The binder covers a helical surface of the PIK-related kinase FAT domain-containing protein from Novosphingobium sp. AAP93, where leucine, alanine and methionine side chains lie among arginines and other polar groups. The target sequence shown may be a single domain of that protein, and the binder is a 91-residue miniprotein with three helices. All structures and binding changes described here are computed, and none is confirmed by measurement.

Target: MVDSGLDQAKLALARGQLELAWAKASEAARQLPPDDIEASYLCAVILRLQGNLQEALQRTEHLAQVYPRIGRVHQERGHCLRSLGQRDAAVAAYEQAVACNPLLTTPWQLLAAHYQEHVPDKVIEAQNKCREIELMPMALRAALAAYYDEDFKLAEERVRAFLMTTPDNPAAMRLLGKRGRGPTLRA

Starting binder: NFEKEMEKIMKKFEEIIEKLIEVTKKIDDGDDDDDDIIKELKKIRKELYKLKKEMKKVLKKHGVSIEKKVDFIDIFDLLQDIIDIKLQTRQ

Co-folded model of the target and the binder:
Amino acid sequence: MVDSGLDQAKLALARGQLELAWAKASEAARQLPPDDIEASYLCAVILRLQGNLQEALQRTEHLAQVYPRIGRVHQERGHCLRSLGQRDAAVAAYEQAVACNPLLTTPWQLLAAHYQEHVPDKVIEAQNKCREIELMPMALRAALAAYYDEDFKLAEERVRAFLMTTPDNPAAMRLLGKRGRGPTLRA
Amino acid sequence: NFEKEMEKIMKKFEEIIEKLIEVTKKIDDGDDDDDDIIKELKKIRKELYKLKKEMKKVLKKHGVSIEKKVDFIDIFDLLQDIIDIKLQTRQ
């Protein structure tokens, strides 16, 4: 039932119905523990899209203290900073986002554009990451994304579903081999 | 032109949203076969992915800034998350 409220908020948001999205998301957040990542993240996104940029930033900064290793939190913080015109701070937030989750396409795209003008030594890596993510099967990307978000149950479920249709995929088999030991990027 | 291409994409996007609302209602009612729900969700996911790629092409073709491109794409990712979660709880 709480999932239904967040789903309705996301559907309203997709239709551009920002007031309805806010009403649904904030009500769902009240019924969840404080700092629930899904509800808190969605509320911050809606606030940013409404133009309430300082409140959105404050909320993403708080979330970054509670979930310092969740890349999407730093991505949204970067979006808020970018919208406030704080370009250097936004870049730093996107860099932290990809350090936490190297599969976040949007931060890599924004970093590549920035690096092309200011840090040429980093352009190639950012461009390569964008290409690598685009070529990755969508189901495998979804499993790895859950892994970097430290949702290891979801990551295992997704990689097993992917292997049902694509047996013996080397990257998926490596991810499955990491279950129960905690996440690290493979060397 | 850009406006006409975007109207076409947004019309298809609304159709996908309506299908997802309809499937969500079937899930909440609990009357439908899990296999039928799974097939329908996978179909919607495929349609959404195709439309996301079409949107990216239109935005690139017309030189839309990367900042605006990000805002358009975030909405697709939110719907993708809904679909993926629902597939996961039913498989």
């Amino acid at each position: 039932m709480v999932d239904s409220g967040l789903d309705q908020a996301k559907l309203a948001l997709a239709r551009g119905q920002l007031e309805l999205a806010w009403a649904k998301a904030s009500e769902a957040a009240r019924q969840l523990p404080p700092d629930d990542i899904e509800a808190s993240y969605l509320c911050a996104v809606i606030l940013r899209l409404q133009g309430n940029l300082q409140e959105a930033l404050q909320r993403t900064e708080h979330l970054a203290q509670v979930y310092p290793r969740i890349g999407r939190v730093h991505q949204e913080r970067g979006h808020c900073l970018r919208s406030l015109g704080q370009r250097d701070a936004a870049v730093a937030a996107y860099e932290q986002a990809v350090a936490c989750n190297p599969l976040l396409t949007t931060p890599w795209q924004l970093l590549a554009a920035h690096y092309q003008e200011h840090v040429p030594d980093k352009v190639i890596e950012a461009q390569n990451k964008c290409r690598e993510i685009e070529l990755m099967p969508m189901a495998l990307r979804a499993a790895l994304a859950a892994y970097y978000d430290e949702d290891f149950k979801l990551a295992e479920e997704r990689v097993r579903a992917f292997l049902m249709t694509t047996p013996d995929n080397p990257a998926a088999m490596r991810l499955l081999g990491k279950r129960g030991r905690g996440p690290t990027l493979r060397a | 032109n850009f406006e006409k291409e975007m109207e076409k994409i947004m019309k298809k996007f609304e159709e996908i949203i309506e299908k997802l609302i309809e499937v969500t209602k079937k899930i909440d009612d609990g009357d439908d076969d899990d296999d039928d729900i799974i097939k329908e969700l996978k179909k919607i996911r495929k349609e959404l992915y195709k439309l996301k790629k079409e949107m990216k092409k239109v935005l690139k073709k017309h030189g839309v800034s990367i900042e605006k491109k990000v805002d358009f794409i975030d909405i697709f990712d939110l719907l993708q998350d809904i679909i993926d979660i629902k597939l996961q709880t039913r498989q």

## Design 1: E14L and Q88E

The binder's E14, in helix 1, forms a salt bridge with the target's R15, while Q88, in helix 3, grazes the target's L154 and R158. For E14L with Q88E, the predicted call is binding greatly weakened relative to the starting design.

No reliable bound arrangement emerges. Leucine cannot pair with arginine's charge, which may explain the loss, but the added acid at 88 could contribute too. Neither change is kept.

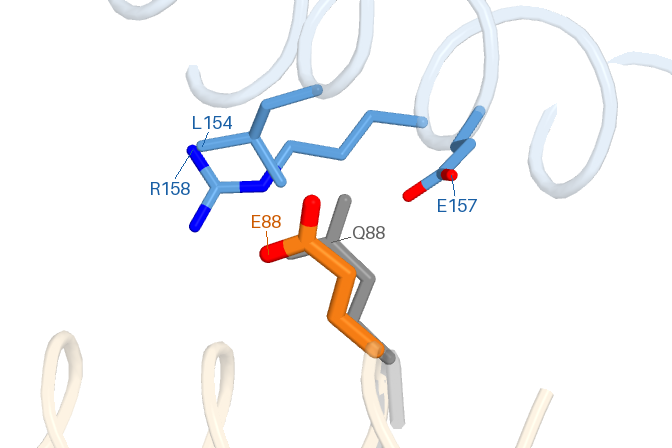
Q88E overlaid on the earlier pose near target L154, E157 and R158, with the old side chain gray, the new one orange and target residues blue. Dashes in these pictures mark polar contacts in a single prediction; the text goes by what most predictions agree on, which may be fewer bonds.

## Design 2: I17W and D81N

I17, in binder helix 1, rests against the target's A14 and R15, and D81, in helix 3, only brushes the target's R72. When it comes to I17W and D81N, predicted binding gets much worse.

The binder's placement becomes uncertain. A side chain facing alanine lies close to the target's backbone, so tryptophan may be too large, although D81N also removes a charge near an arginine. Both changes are dropped.

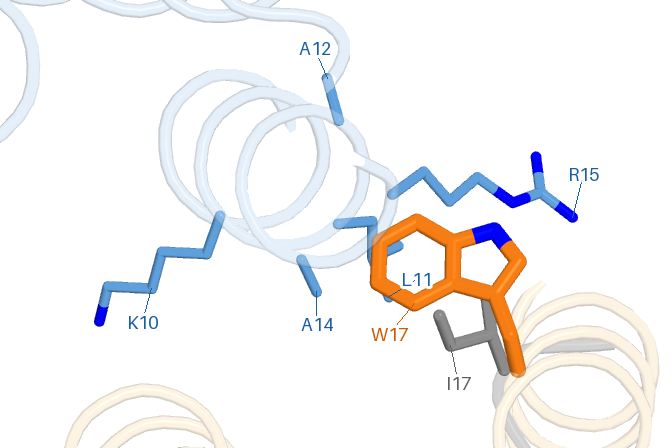
I17W overlaid on the earlier pose, with target L11, A14 and R15.

## Design 3: K86F

The binder's K86, in helix 3, makes a salt bridge with the target's D7. The predicted outcome for K86F, compared with the best design so far, is a large loss.

The modelled complex has no dependable geometry, and here a single change is responsible. Phenylalanine offers the carboxylate neither a positive charge nor a hydrogen bond, which probably accounts for the result. Lysine stays.

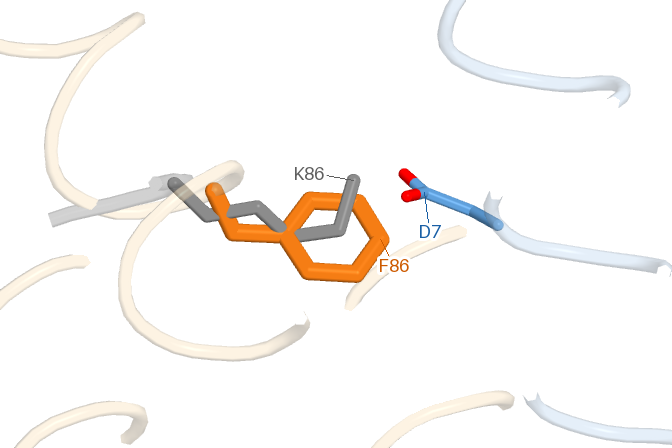
K86F overlaid on the earlier pose beside target D7.

## Design 4: Y49V and I66Y

Y49, in binder helix 2, lies against the target's M138, and I66, in helix 3, meets the target's Q109 and L110. Once Y49V and I66Y are in the sequence, affinity is expected to be lower.

The new contacts cannot be assigned with confidence. Valine may fall short of a methionine that the aromatic ring reaches, or tyrosine may crowd the site at 66. Neither change is retained.

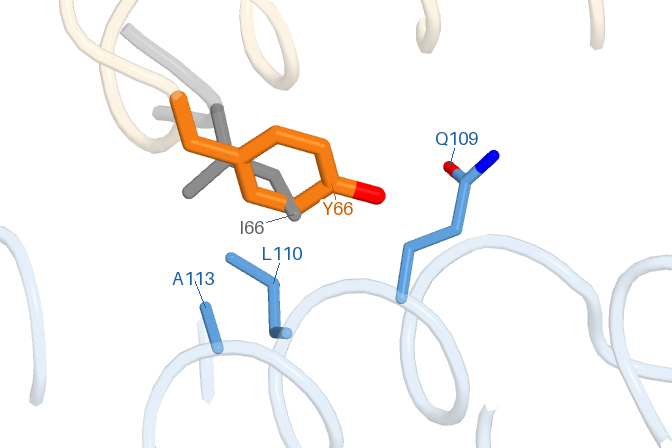
I66Y with target Q109, L110 and A113.

## Design 5: I66V

I66V alone trims one carbon from the binder isoleucine that contacts the target's Q109 and L110. Under this change, computed affinity scarcely moves.

Valine keeps both partners and also meets the target's A113. Either branched aliphatic side chain apparently covers this patch adequately. With no gain, I66 remains.

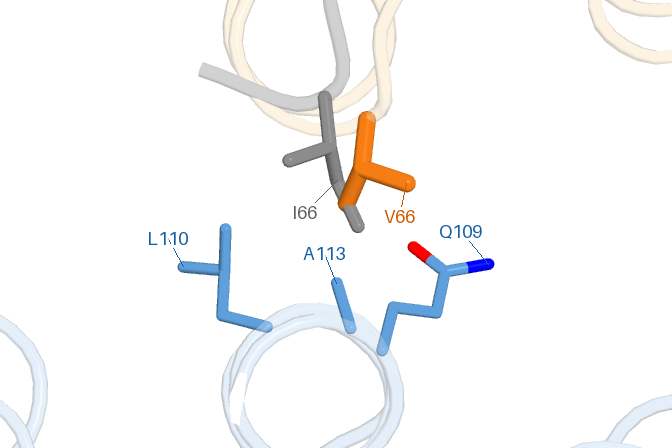
I66V beside target Q109, L110 and A113.

## Design 6: I17K and D74G

The binder's I17 sits against the target's A14 and R15, while D74, in helix 3, lightly touches the target's H79. With I17K and D74G installed, the binder is predicted to be far inferior.

No convincing docked structure results. Lysine would bring a positive charge toward R15 and replace a compact nonpolar contact, while glycine tends to destabilize a helix. Either could do the damage, and both are discarded.

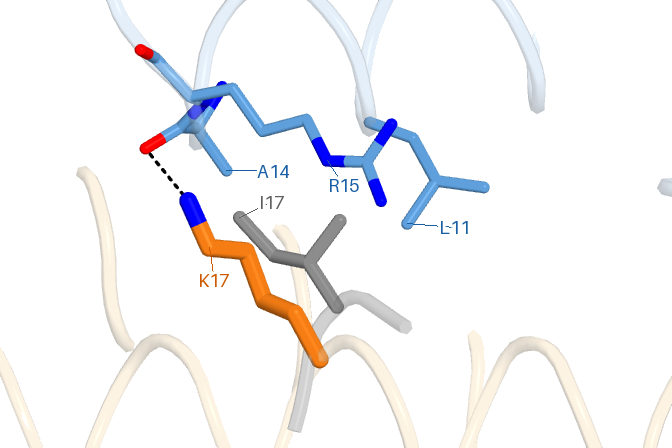
I17K with target L11, A14 and R15.

## Design 7: F13L

F13, in binder helix 1, leans on the target's A14. For F13L, the call is predicted binding essentially unchanged from the best design so far.

Leucine makes no persistent target contact, and the salt bridge from binder E18 to target R15 also disappears. Both interactions therefore seem dispensable in this setting. F13 is nevertheless kept, as the change brings no advantage.

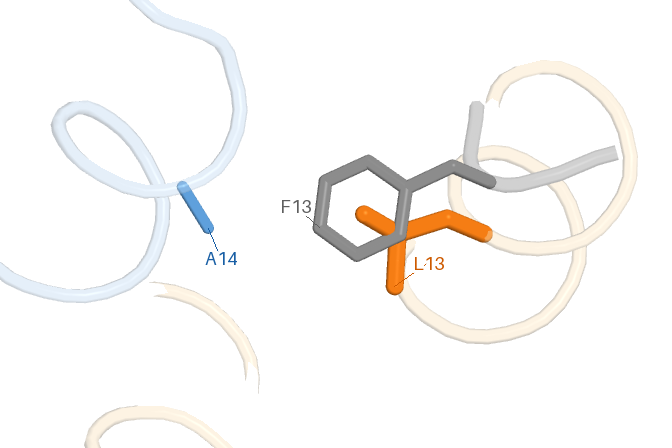
F13L near target A14.

## Design 8: I82M

The binder's I82, in helix 3, nestles among the target's D7, K10 and L11. As for I82M, modelled binding gets much better.

Methionine has the same neighbors, but contacts shift elsewhere. Binder K56 gains a hydrogen bond to target Q109, and binder E67 meets target L110. Binder V70 trades the target's T106 for H79, and binder L78 leaves target L13. Methionine's flexible, unbranched chain may fit between the leucine and the aliphatic stem of the lysine in a way that lets the whole helix settle differently. I82M is carried forward.

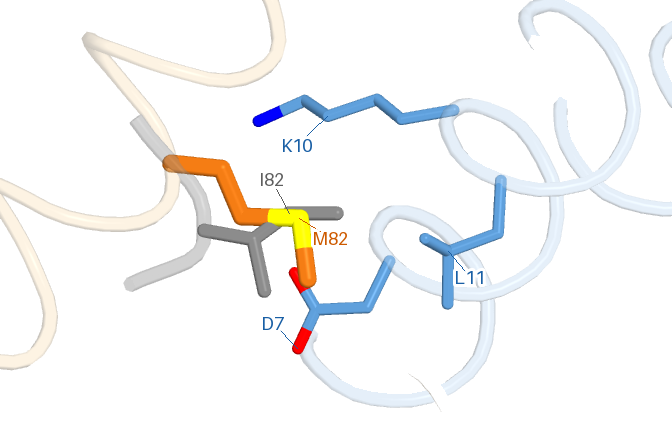
I82M among target D7, K10 and L11.

## Design 9: F13W and I17F

The binder's F13 and I17, a helical turn apart, both contact the target's A14, and I17 also reaches R15. Against the best design so far, the computed outcome for F13W with I17F is a heavy loss.

The binder no longer has a well-defined position. Enlarging two side chains over one alanine plausibly holds the helices apart, though their separate effects are unknown. Both changes are set aside.

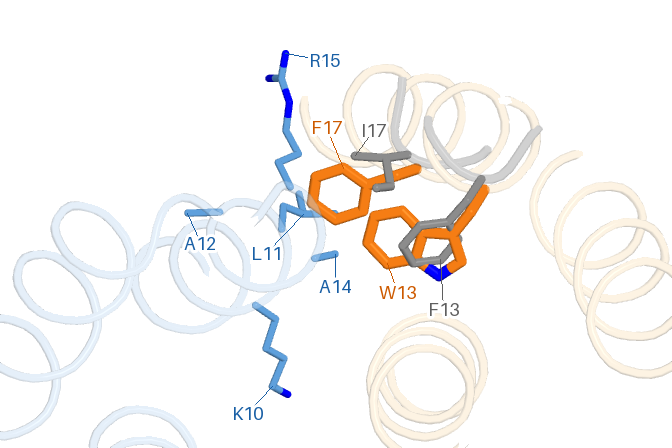
F13W and I17F overlaid on the earlier pose, with target L11, A14 and R15.

## Design 10: I73S

I73, in binder helix 3, makes only glancing contact with the target's T106. Once I73S is in the sequence, predicted affinity is far lower.

No trustworthy binding mode remains, a result that so slight a contact does not explain. Isoleucine may support the binder's own helical packing, which a small polar serine would do poorly. I73 stays.

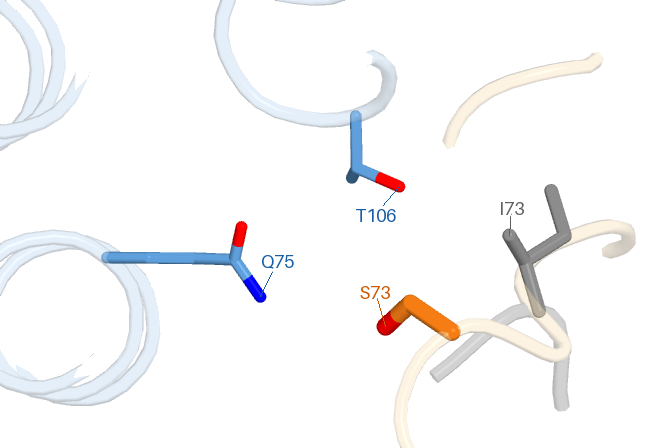
I73S overlaid on the earlier pose near target Q75 and T106.

## Design 11: R45Q and M82E

R45, in binder helix 2, lies along the target's M138, and binder M82 contacts the target's D7, K10 and L11. Under R45Q and M82E, expected affinity moves sharply downward.

Glutamine still reaches M138. Glutamate at 82, however, loses K10 and L11 and puts its negative charge beside D7. Repulsion and lost nonpolar contact are the likelier causes, although R45Q is not tested alone. Neither change survives.

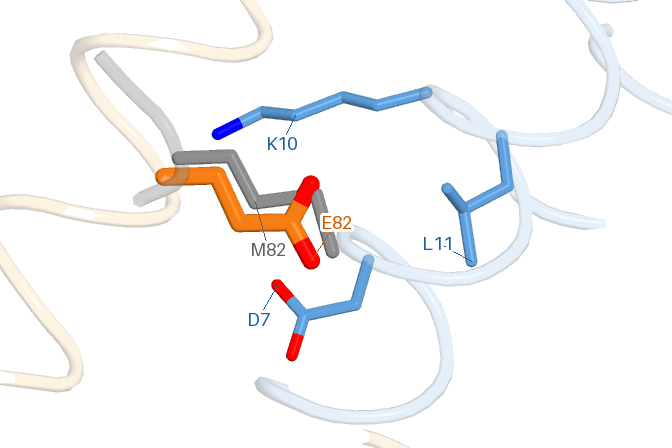
M82E with target D7, K10 and L11.

## Design 12: E67G and D71E

In binder helix 3, E67 contacts the target's L110. D71, which pairs with target R82 in the starting design, now bridges to target R48 and rests against L49. With E67G and D71E installed, the model predicts an inferior binder.

Glycine merely skims target R82, and E71 finds no lasting partner. The binder's K56 hydrogen bond is lost, while V70 and L78 regain contacts seen at the start. Keeping the charge at 71 may not suffice if its reach is wrong, though glycine could also loosen the helix. Both changes are left behind.

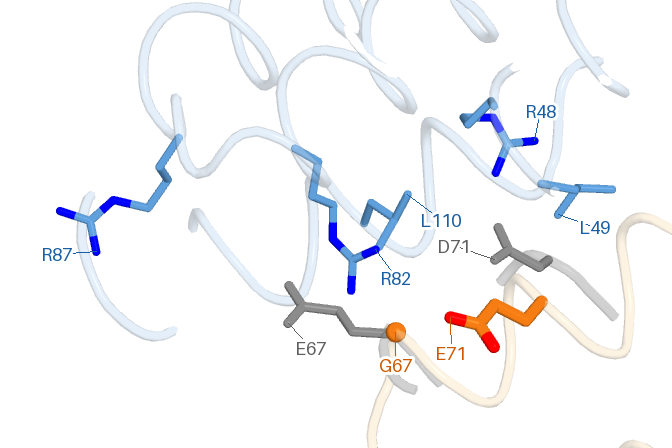
E67G and D71E with target R48, L49, R82 and L110.

## Design 13: I21E and D84E

I21, in binder helix 1, touches the target's L11, whereas D84, in helix 3, has no regular partner on the target. For I21E with D84E, the predicted call is binding improved over the best design so far.

E21 keeps the L11 contact and forms a salt bridge with target R15, as the bridge from binder E18 lapses. E84 just reaches target R158. Glutamate can offer both a short nonpolar stem and a terminal charge, which may suit these sites, but neither change can be credited alone. Both are carried forward.

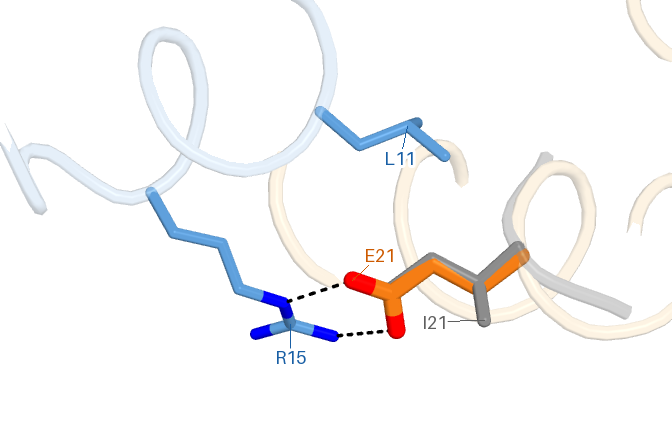
I21E beside target L11 and R15.

## Design 14: D28P and D71L

D28, in binder helix 1, hydrogen-bonds to the target's S4, and binder D71 engages the target's R48 and L49. When it comes to D28P and D71L, computed binding gets far worse.

Proline loses the S4 contact, and leucine only grazes L49. Binder D74 also gives up its own salt bridge to R48 and hydrogen-bonds to target T106, while binder E67 and V70 leave target L110 and H79, respectively. Depriving R48 of its acidic partners is a plausible cause, as is proline's distortion of a helix. Neither change is adopted.

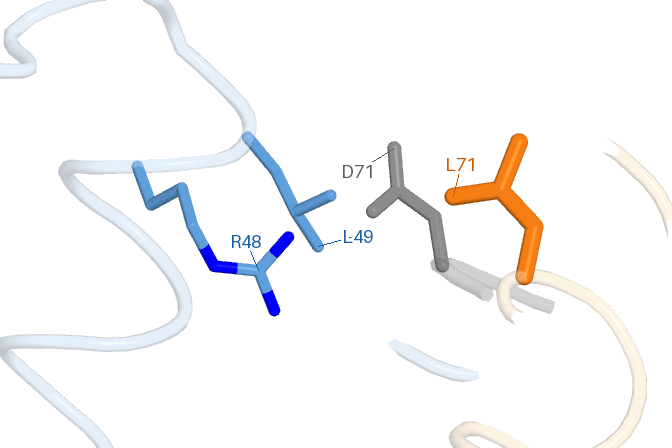
D71L near target R48 and L49.

## Design 15: K8E

K8, in binder helix 1, has no sustained contact with the target. Relative to the best design so far, the expected outcome for K8E is a wash.

Glutamate finds no partner either, so the charge reversal probably lies too far from the interface to matter. K8 is retained.

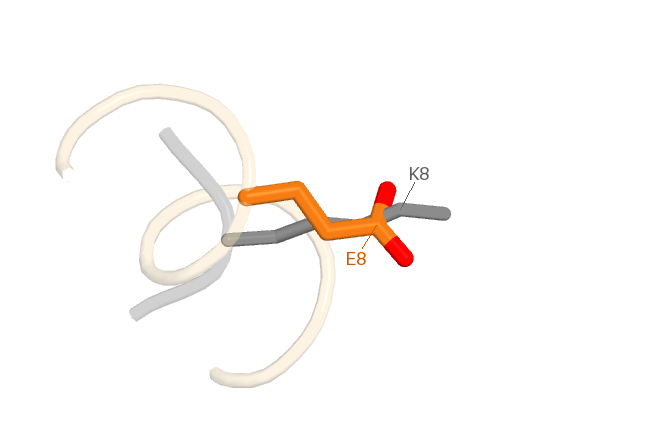
K8E, with no target residue close enough to be drawn.

## Design 16: D28E

D28E lengthens the binder acid that hydrogen-bonds to the target's S4. Once it is in the sequence, modelled affinity is about the same.

Glutamate only brushes the target's S4 and Q8, and binder K52 no longer sits near the like charge of target R141. Either the hydrogen bond is worth little or the two effects offset each other. D28 remains.

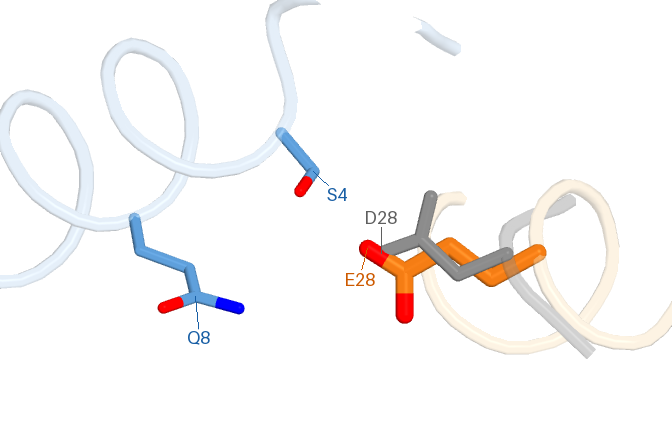
D28E near target S4 and Q8.

## Design 17: E21V and D81E

The binder's E21 contacts the target's L11 and bridges to R15, while binder D81 currently has no stable partner. Under E21V and D81E, predicted affinity holds roughly level.

Valine preserves the L11 contact, binder E18 resumes its salt bridge with R15, and E81 comes within slight reach of target R158. The arginine thus seems able to take its counter-charge from either 18 or 21, which cautions against crediting the earlier gain to E21 alone. Neither change is kept.

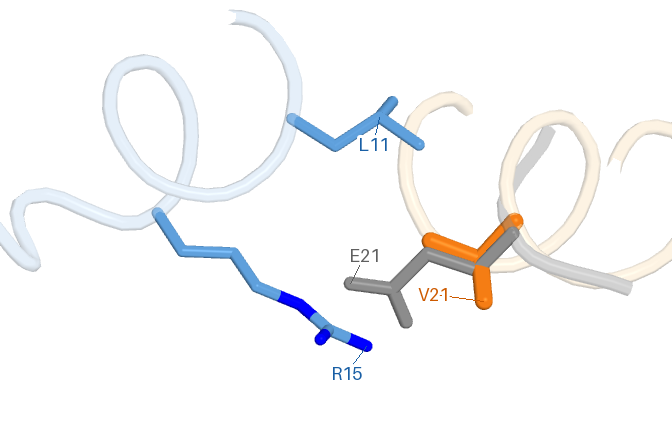
E21V with target L11 and R15.

## What the target asks of a binder

The best design overall is design 13, which carries I21E, M82 from the I82M change, and D84E. It is predicted to bind far better than the starting design, with a confidently modelled interface.

Final binder: NFEKEMEKIMKKFEEIIEKLEEVTKKIDDGDDDDDDIIKELKKIRKELYKLKKEMKKVLKKHGVSIEKKVDFIDIFDLLQDMIEIKLQTRQ

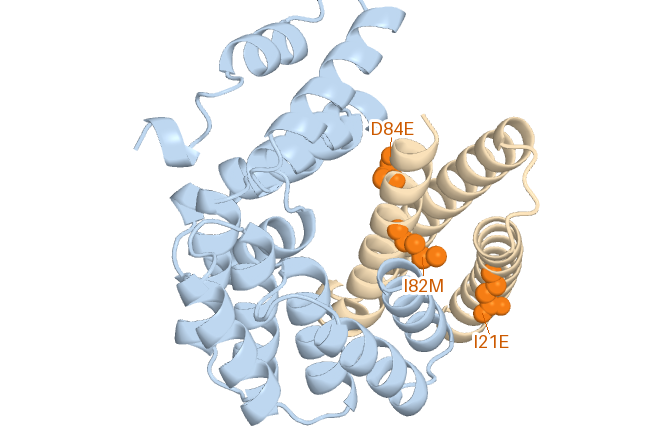
The whole final complex, with the target pale blue, the binder pale orange and the side chains that differ from the start as orange spheres.

The predictions favor close nonpolar contact along the target helix running from D7 to R15. Methionine at binder position 82 is the clearest single gain, with the binder's I17, L20, I75 and L79 covering neighboring surface. Further along the interface, the binder's L78 meets target Y41 and L42, V70 meets H79, R82 and L110, and R45 and Y49 flank M138. Binder position 66 accepts isoleucine or valine, while 73 favors isoleucine over serine despite its slight contact.

Around these contacts, the predictions favor complementary charges on the binder: lysine at 86 for target D7, aspartates at 71 and 74 for R48, and a glutamate at 18 or 21 for R15. Replacing K86 with phenylalanine is costly by itself. Other warnings come from paired changes and are less certain: avoid an acid at 82, large aromatic rings or lysine at 17, removal of the acid at 14, lengthening or neutralizing D71, and glycine or proline within the contacting helices.